# Reshaping a nanobody against a hydantoinase A/oxoprolinase domain-containing protein

Our target came from an Entotheonella hydantoinase A/oxoprolinase domain-containing protein: MPKIGPPTVTGGLRLDDAVVRTGRCLFRVGGALESFDTPFYAREKLPLEQPINGPAIILQTDTTTVVPPACRCTAHTDGNLIITLES

Our starting binder was this nanobody: QVQLQESGGGTVQPGGSLKLSCSAAPERTVYIAAMGWFRQAPGQEREFVAGISRFEGETYYADSVKGRFTISRDNAMNAVYLQMNSVKAEDTAVYYCAAAVNLYRVRAEEDYDYWGQGTQVTVSS

Co-folded model of the target and the binder:
Amino acid sequence: MPKIGPPTVTGGLRLDDAVVRTGRCLFRVGGALESFDTPFYAREKLPLEQPINGPAIILQTDTTTVVPPACRCTAHTDGNLIITLES
Amino acid sequence: QVQLQESGGGTVQPGGSLKLSCSAAPERTVYIAAMGWFRQAPGQEREFVAGISRFEGETYYADSVKGRFTISRDNAMNAVYLQMNSVKAEDTAVYYCAAAVNLYRVRAEEDYDYWGQGTQVTVSS
């Protein structure tokens, strides 16, 4: 039974420890759908304030965030997930 | 972001065996989706030898090594191994370990993001 209060953001040390499972996911590359062996991460175990590479699926209780190939995702201490293009 | 270190190269007689090892030292924010071995003989293009995916550990081999070489991986150590059996003179090459953060085309060298410095295997009588 969750209580409403200030957001509490947890994180992990290593990205490998955040992997729940892997699966084959389709992503669009150059106009075509391509299959990628894709890690599925637990949001609460992601390293904080450090970009991670897509493709990835980030799992939360009621939310799933999709990080495409050629994108990065940063899990911030304020609870936000920010997705950016790789430069 | 990922440092790869090969070991186990050396000289082996035709028909003999040799085991190559590659350790990966990824930075803590890096996920390795696949690892593979490539080789390059003098005057030749680098060619795919074997690869292994993280998903279910699927293995892939060049036709020239099928039945003779076996790739394996130790996920706890981020390491990959290549058991080379029944070696032939044409197996003489520098063998490179490679790692990919995306598994799209396991046989395509351009899809591998990180490379080791290589280890020499020489098959001679």

The site combined exposed backbone at the target's Leu13 to Leu15, nonpolar patches around Val19, Phe36 and Pro39, and the charges of Asp16, Arg24, Glu34 and Asp37. All three of the nanobody's binding loops reached it: CDR1 with Arg28, Thr29 and Tyr31, CDR2 with Arg54, Phe55 and Glu58, and CDR3 with Asn102, Leu103 and Tyr104.

Every structure and outcome here was computed, with designs judged at their predicted interfaces, and nothing was measured. Each design was built from and compared with the best so far, the working design. Numbering runs sequentially along each chain and follows no antibody scheme.

## Design 1

With p.Thr29Tyr, p.Tyr31Met and p.Ser53Arg, predicted affinity was higher, and this became the working design. Tyr29 lay against the target's Pro47 and Gln50, as threonine had. Flexible Met31 traded the target's Val19 and Pro39 for Leu15, Asp16 and Tyr41. Ser53 had grazed the target's Asp37, whereas Arg53 sat near its like-charged Arg24. This design alone could not apportion the credit.

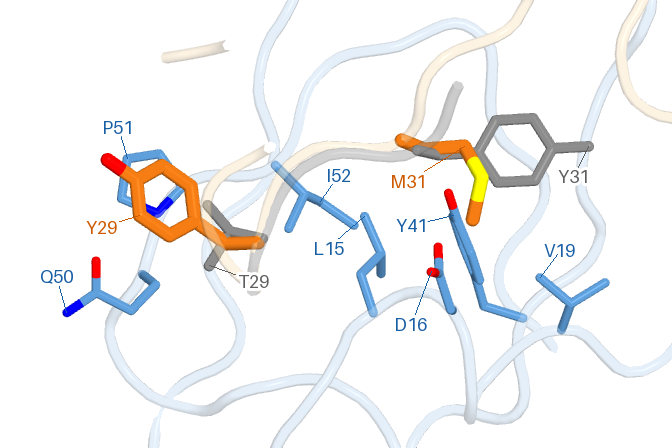
The replacements p.Tyr31Met and p.Thr29Tyr near the target's Leu15, Asp16, Tyr41 and Gln50, with old side chains gray, new ones orange and target residues blue. Here and below, any dashes link polar atoms that lie close in one sampled model; the description keeps to bonds found in a majority of the models.

## Design 2

The set p.Val30Thr, p.Arg53Lys and p.Val101Asn was predicted to bind far worse, and no reliable pose emerged. Val30 had brushed the target's Leu15 and Asp16, and Val101 had rested on its Asn53. Making both more polar may have cost packing, although lysine also reshaped the charge near the target's Arg24.

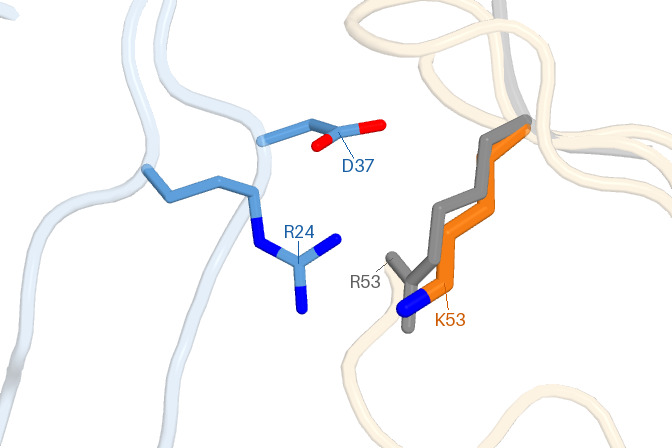
The replacement p.Arg53Lys, overlaid on the earlier pose, with the target's Arg24 and Asp37.

## Design 3

Together, p.Tyr29Arg, p.Ala33Ser and p.Asn102Gln were expected to hurt badly, leaving the binder's placement uncertain. Ala33 had no steady contact to lose. Possibly arginine replaced the ring poorly at the target's Pro47 and Gln50, or the longer glutamine fitted badly at its Pro55 and Pro69.

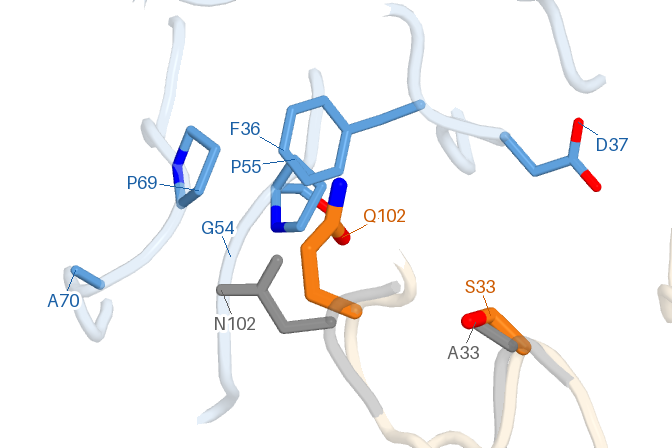
The replacements p.Asn102Gln and p.Ala33Ser on the earlier pose, with the target's Asp37, Pro55 and Pro69.

## Design 4

Predicted affinity was lower with p.Leu103His and p.Tyr104Arg. Like leucine, His103 only skimmed the target's Phe36. Arg104 kept tyrosine's contacts with the target's Val29 and Phe36 and formed a salt bridge with Glu34. Losses elsewhere may have outweighed it: the binder's Glu58 lost its bridge to the target's Arg24, while Val101 and Asn102 left the target's Asn53 and Pro55.

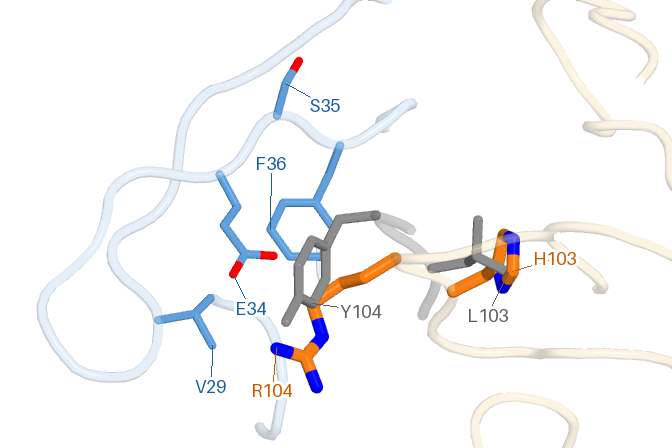
The replacements p.Tyr104Arg and p.Leu103His beside the target's Val29, Glu34 and Phe36.

## Design 5

The pair p.Tyr29Gly and p.Asn102Asp was predicted to bind much worse, without a trustworthy pose. Glycine removed the ring that had met the target's Pro47 and Gln50. Aspartate brought a charge to its Pro55 and Pro69, which offer no compensating charge. Either could have been responsible.

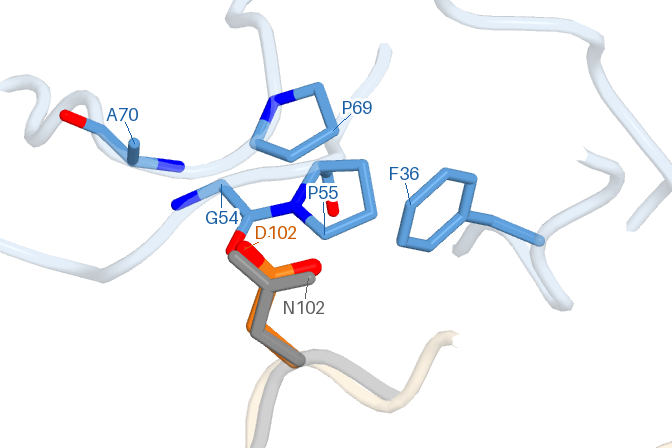
The replacement p.Asn102Asp on the earlier pose, near the target's Pro55 and Pro69.

## Design 6

Alone, p.Met31His was expected to hurt severely, and the complex could not be modelled confidently. Methionine had nestled against the target's Leu15, Asp16 and Tyr41. A rigid, polar ring perhaps could not take its place in this particular background.

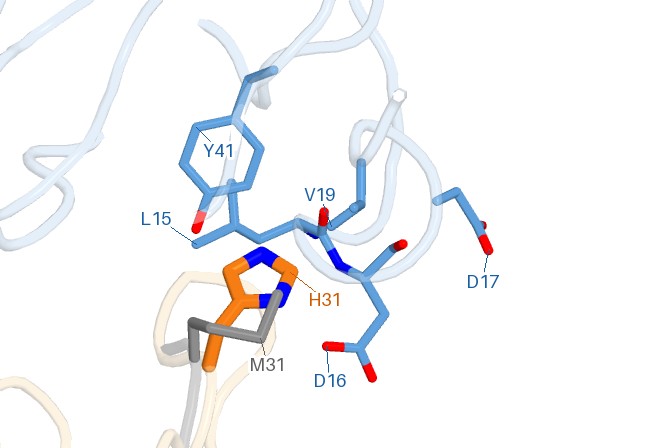
The replacement p.Met31His on the earlier pose, among the target's Leu15, Asp16 and Tyr41.

## Design 7

The reversion p.Arg53Ser gave lower predicted affinity. Serine removed the like-charge pairing with the target's Arg24 and lightly touched Asp37, while the binder's Phe55 gained the target's Val19. Arginine was therefore favored, though these contacts did not explain why.

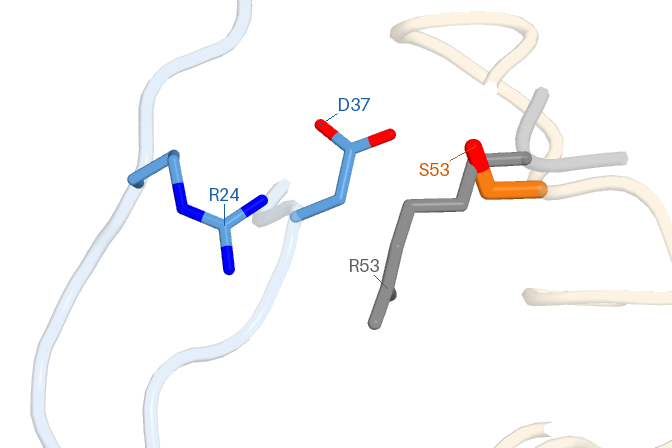
The replacement p.Arg53Ser with the target's Arg24 and Asp37.

## Design 8

With p.Arg28Thr and p.Phe55His, predicted affinity was far lower and the pose unresolved. Arg28 had hydrogen-bonded to the backbone of the target's Leu13, lain along Leu13 and Arg14, and paired backbones with Leu15. Phe55 had covered the target's Thr22, Asp37 and Pro39. Threonine's short reach and histidine's polarity may both have mattered.

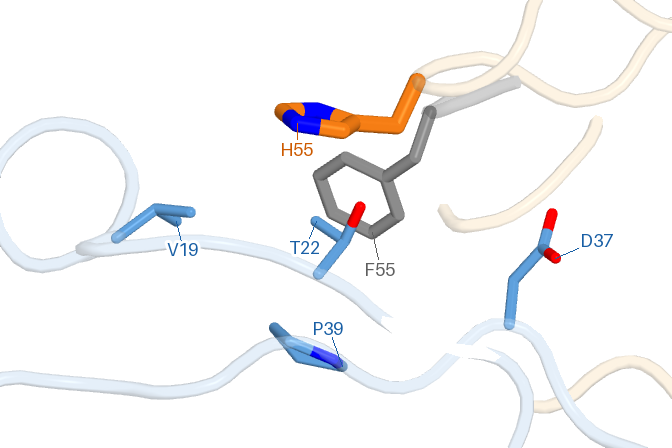
The replacement p.Phe55His on the earlier pose, against the target's Thr22, Asp37 and Pro39.

## Design 9

Combining p.Arg28Ser, p.Met31Phe and p.Tyr104Ala was expected to hurt greatly, and yielded no dependable pose. Serine lacked arginine's reach toward the target's Leu13, phenylalanine put a rigid ring by its Leu15 and Tyr41, and alanine removed most of the surface facing its Val29, Glu34 and Phe36. Their effects could not be separated.

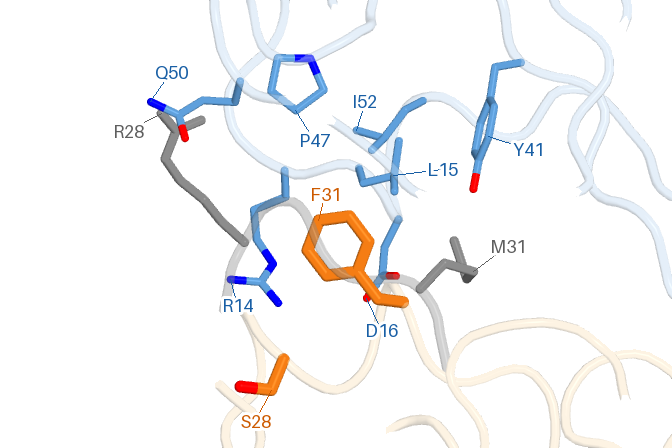
The replacements p.Arg28Ser and p.Met31Phe on the earlier pose, near the target's Arg14, Leu15, Asp16 and Tyr41.

## Design 10

A binder carrying p.Arg28Pro, p.Tyr29Lys and p.Tyr104Arg was predicted to bind far worse, with no convincing placement. Proline has neither a backbone NH nor arginine's hydrogen-bonding tip, so it plausibly disrupted the grip on the target's Leu13 to Leu15. The tyrosine rings facing the target's Pro47 and Phe36 also disappeared.

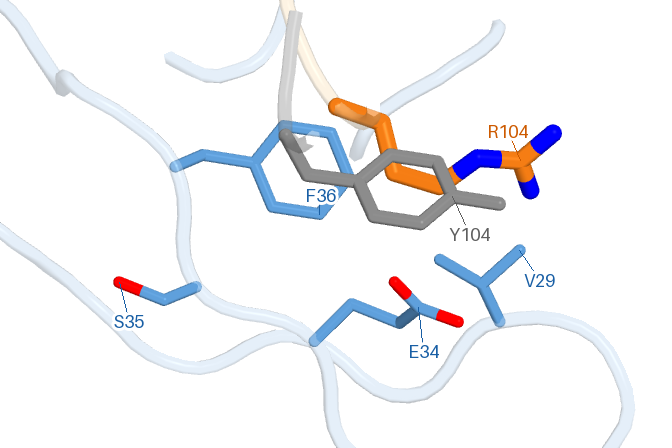
The replacement p.Tyr104Arg with the target's Val29, Glu34 and Phe36.

## Design 11

After p.Arg54Ile and p.Phe55Val, predicted affinity was much lower and the pose uncertain. Isoleucine could not keep arginine's salt bridge with the target's Asp16, and valine offered less surface to its Thr22, Asp37 and Pro39. Nonpolar character alone apparently did not suffice here.

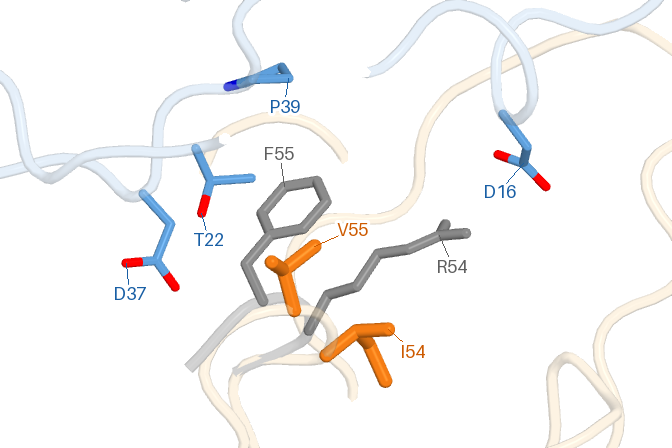
The replacements p.Phe55Val and p.Arg54Ile on the earlier pose, with the target's Asp16, Thr22, Asp37 and Pro39.

## Design 12

The trio p.Arg53Tyr, p.Glu56Arg and p.Leu103Asn was expected to hurt heavily, and no credible pose remained. Glu56 had formed a salt bridge with the target's Arg24, despite lying near Asp37, so reversing its charge may have introduced repulsion. However, the favored Arg53 also went, as did Leu103, which had grazed the target's Phe36.

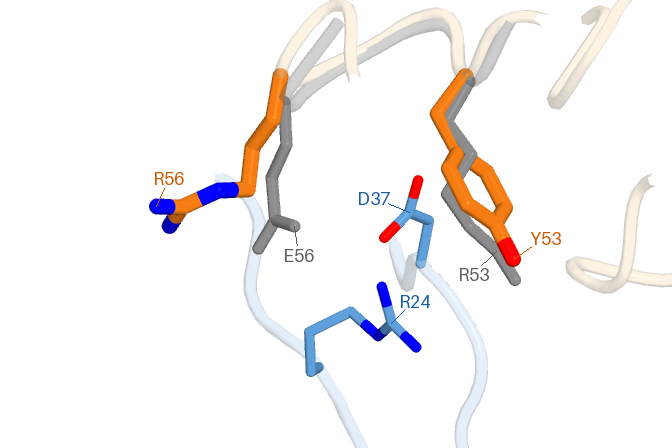
The replacements p.Glu56Arg and p.Arg53Tyr on the earlier pose, by the target's Arg24 and Asp37.

## Design 13

With p.Tyr29Met, p.Arg53Asn and p.Phe55Glu, the nanobody was predicted to bind far worse and could not be placed reliably. Glutamate put negative charge where a ring had rested on the target's Asp37, a likely mismatch. Losing Arg53, or the ring at the target's Pro47 and Gln50, could have contributed.

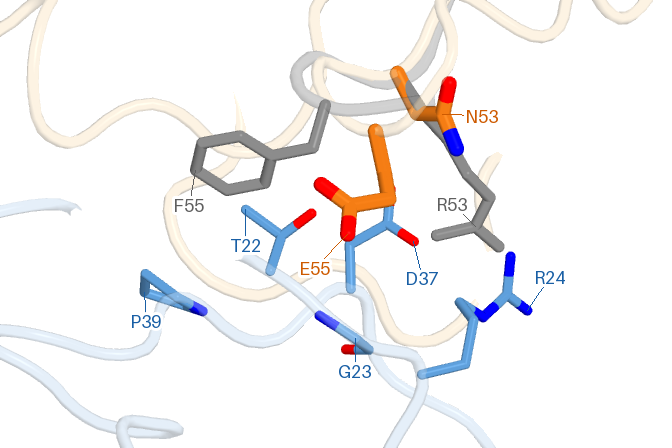
The replacements p.Phe55Glu and p.Arg53Asn on the earlier pose, near the target's Thr22, Arg24, Asp37 and Pro39.

## Design 14

The single replacement p.Ala33Ile was expected to help, and it entered the working design. Alanine had made no steady contact, and isoleucine just reached the target's Asp37. The benefit may have been indirect: the binder's Arg53 gained a salt bridge with that aspartate, and Glu56 no longer sat close to it. Some packing was lost, by Glu56 on the target's Arg24 and Asn102 on its Pro69.

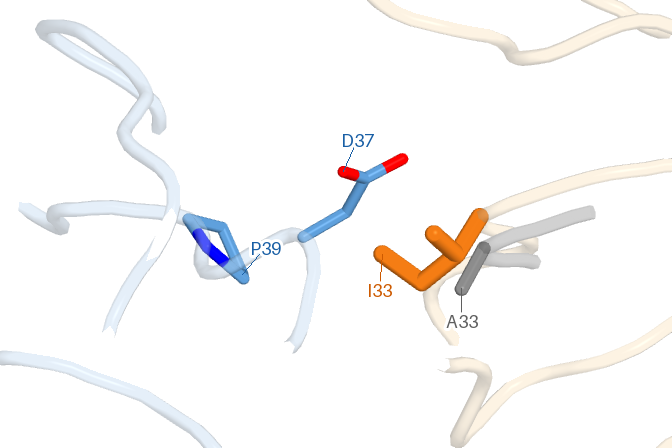
The replacement p.Ala33Ile beside the target's Asp37 and Pro39.

## Design 15

With Ile33 now present, p.Met31His gave far lower predicted affinity and no settled pose. Methionine's fit against the target's Leu15, Asp16 and Tyr41 was again given up, and Ile33 was evidently not enough to accommodate histidine.

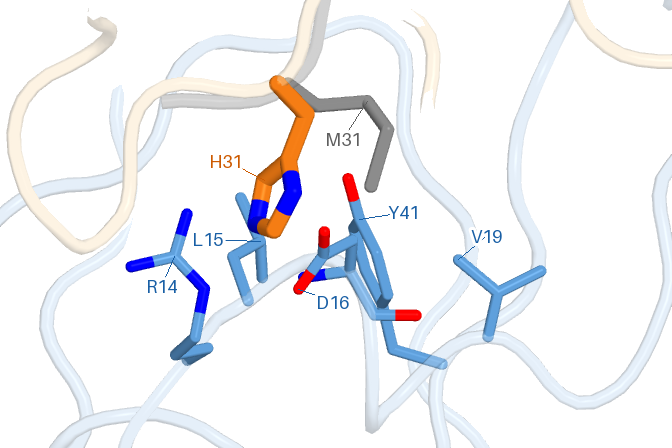
The replacement p.Met31His on the earlier pose, with the target's Leu15, Asp16, Val19 and Tyr41.

## Design 16

The combination p.Met31His, p.Leu103His and p.Tyr104Arg was predicted to bind much worse, again without a reliable pose. Besides changing the methionine at the target's Leu15, it removed Leu103, which had skimmed the target's Ser35 to Asp37, and Tyr104, which had lain on its Glu34 and Phe36. The cause could not be assigned from this design alone.

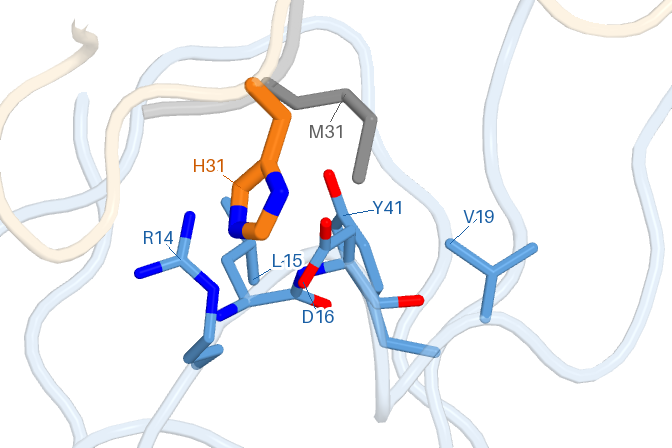
The replacement p.Met31His on the earlier pose, near the target's Arg14, Leu15, Asp16 and Tyr41.

## Design 17

By itself, p.Tyr104Arg was expected to hurt. Arginine lay against the target's Glu34 and Phe36 as tyrosine had, but formed no salt bridge. The binder's Asn102 lost contact with the target's Pro55, suggesting a less favorable seating of CDR3.

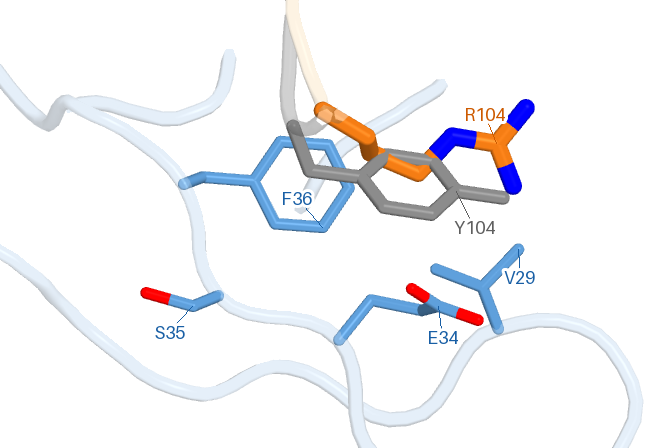
The replacement p.Tyr104Arg against the target's Glu34 and Phe36.

## Design 18

When p.Met31His and p.Tyr104Arg came together, predicted affinity was higher, and both joined the working design. His31 kept methionine's contact with the target's Leu15, exchanged Tyr41 for Val19 and Pro39, and hydrogen-bonded to Asp16. Arg104 stayed on the target's Glu34 and Phe36. The backbone of the binder's Pro26 gained a hydrogen bond to the target's Arg14, and Phe55 traded the target's Pro39 for Arg24. Arg53 lost packing on the target's Asp37 but kept its salt bridge.

Each replacement had been unfavorable alone, and the contacts did not explain their interdependence. Design 16 differed only by His103, so leucine was favored there in this background.

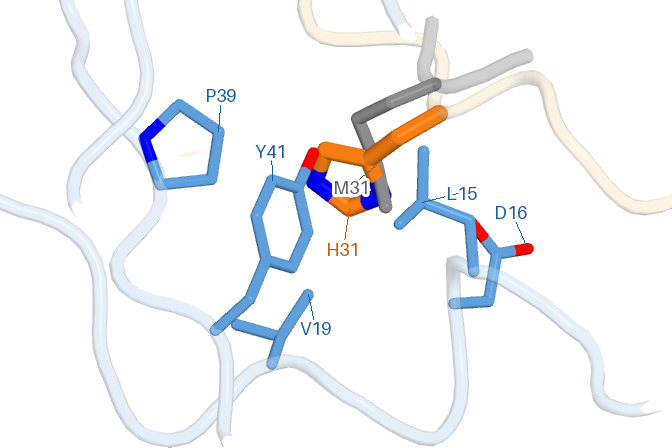
The replacement p.Met31His among the target's Leu15, Asp16, Val19, Pro39 and Tyr41.

## What the predictions favored

Design 18 was the best overall, with this sequence: QVQLQESGGGTVQPGGSLKLSCSAAPERYVHIIAMGWFRQAPGQEREFVAGIRRFEGETYYADSVKGRFTISRDNAMNAVYLQMNSVKAEDTAVYYCAAAVNLRRVRAEEDYDYWGQGTQVTVSS

It carried p.Thr29Tyr, p.Tyr31His, p.Ala33Ile, p.Ser53Arg and p.Tyr104Arg. It was predicted to bind far better than the start, with moderate confidence in the modelled interface.

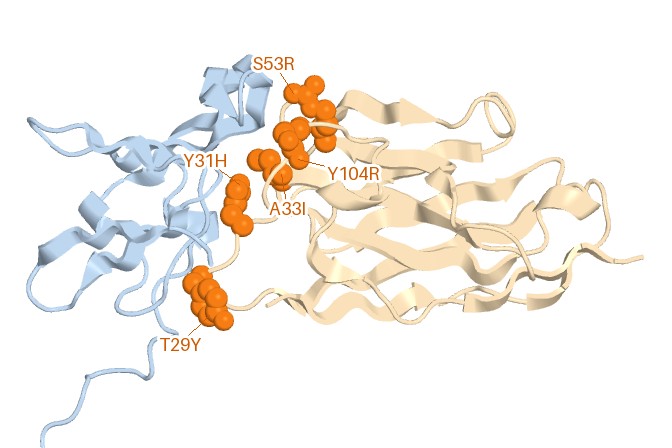
The final complex, with the target pale blue, the binder pale orange and side chains differing from the start as orange spheres.

In CDR1, the predictions favored Arg28 for hydrogen bonds to the target's backbone at Leu13, Leu15 and Leu48, Tyr29 against its Gln50, and the bulk of Ile33 beside its Asp37. In CDR2, they favored complementary charges, with Arg53, Arg54 and Glu58 meeting the target's Asp37, Asp16 and Arg24 respectively, and an aromatic Phe55 over its Thr22. In CDR3, they favored Val101 at the target's Asn53, a neutral Asn102 by its Pro55 and Pro69, and a nonpolar Leu103. His31, bonding to the target's Asp16, and Arg104, lying on its Glu34 and Phe36, were favored only as a pair.

The predictions argued against introducing either of those two alone, against serine at binder position 53, and against histidine at 103. They also discouraged shortening Arg28, removing the rings at 29 and 55, or disturbing CDR2's salt bridges, although those warnings rested on designs with several replacements at once.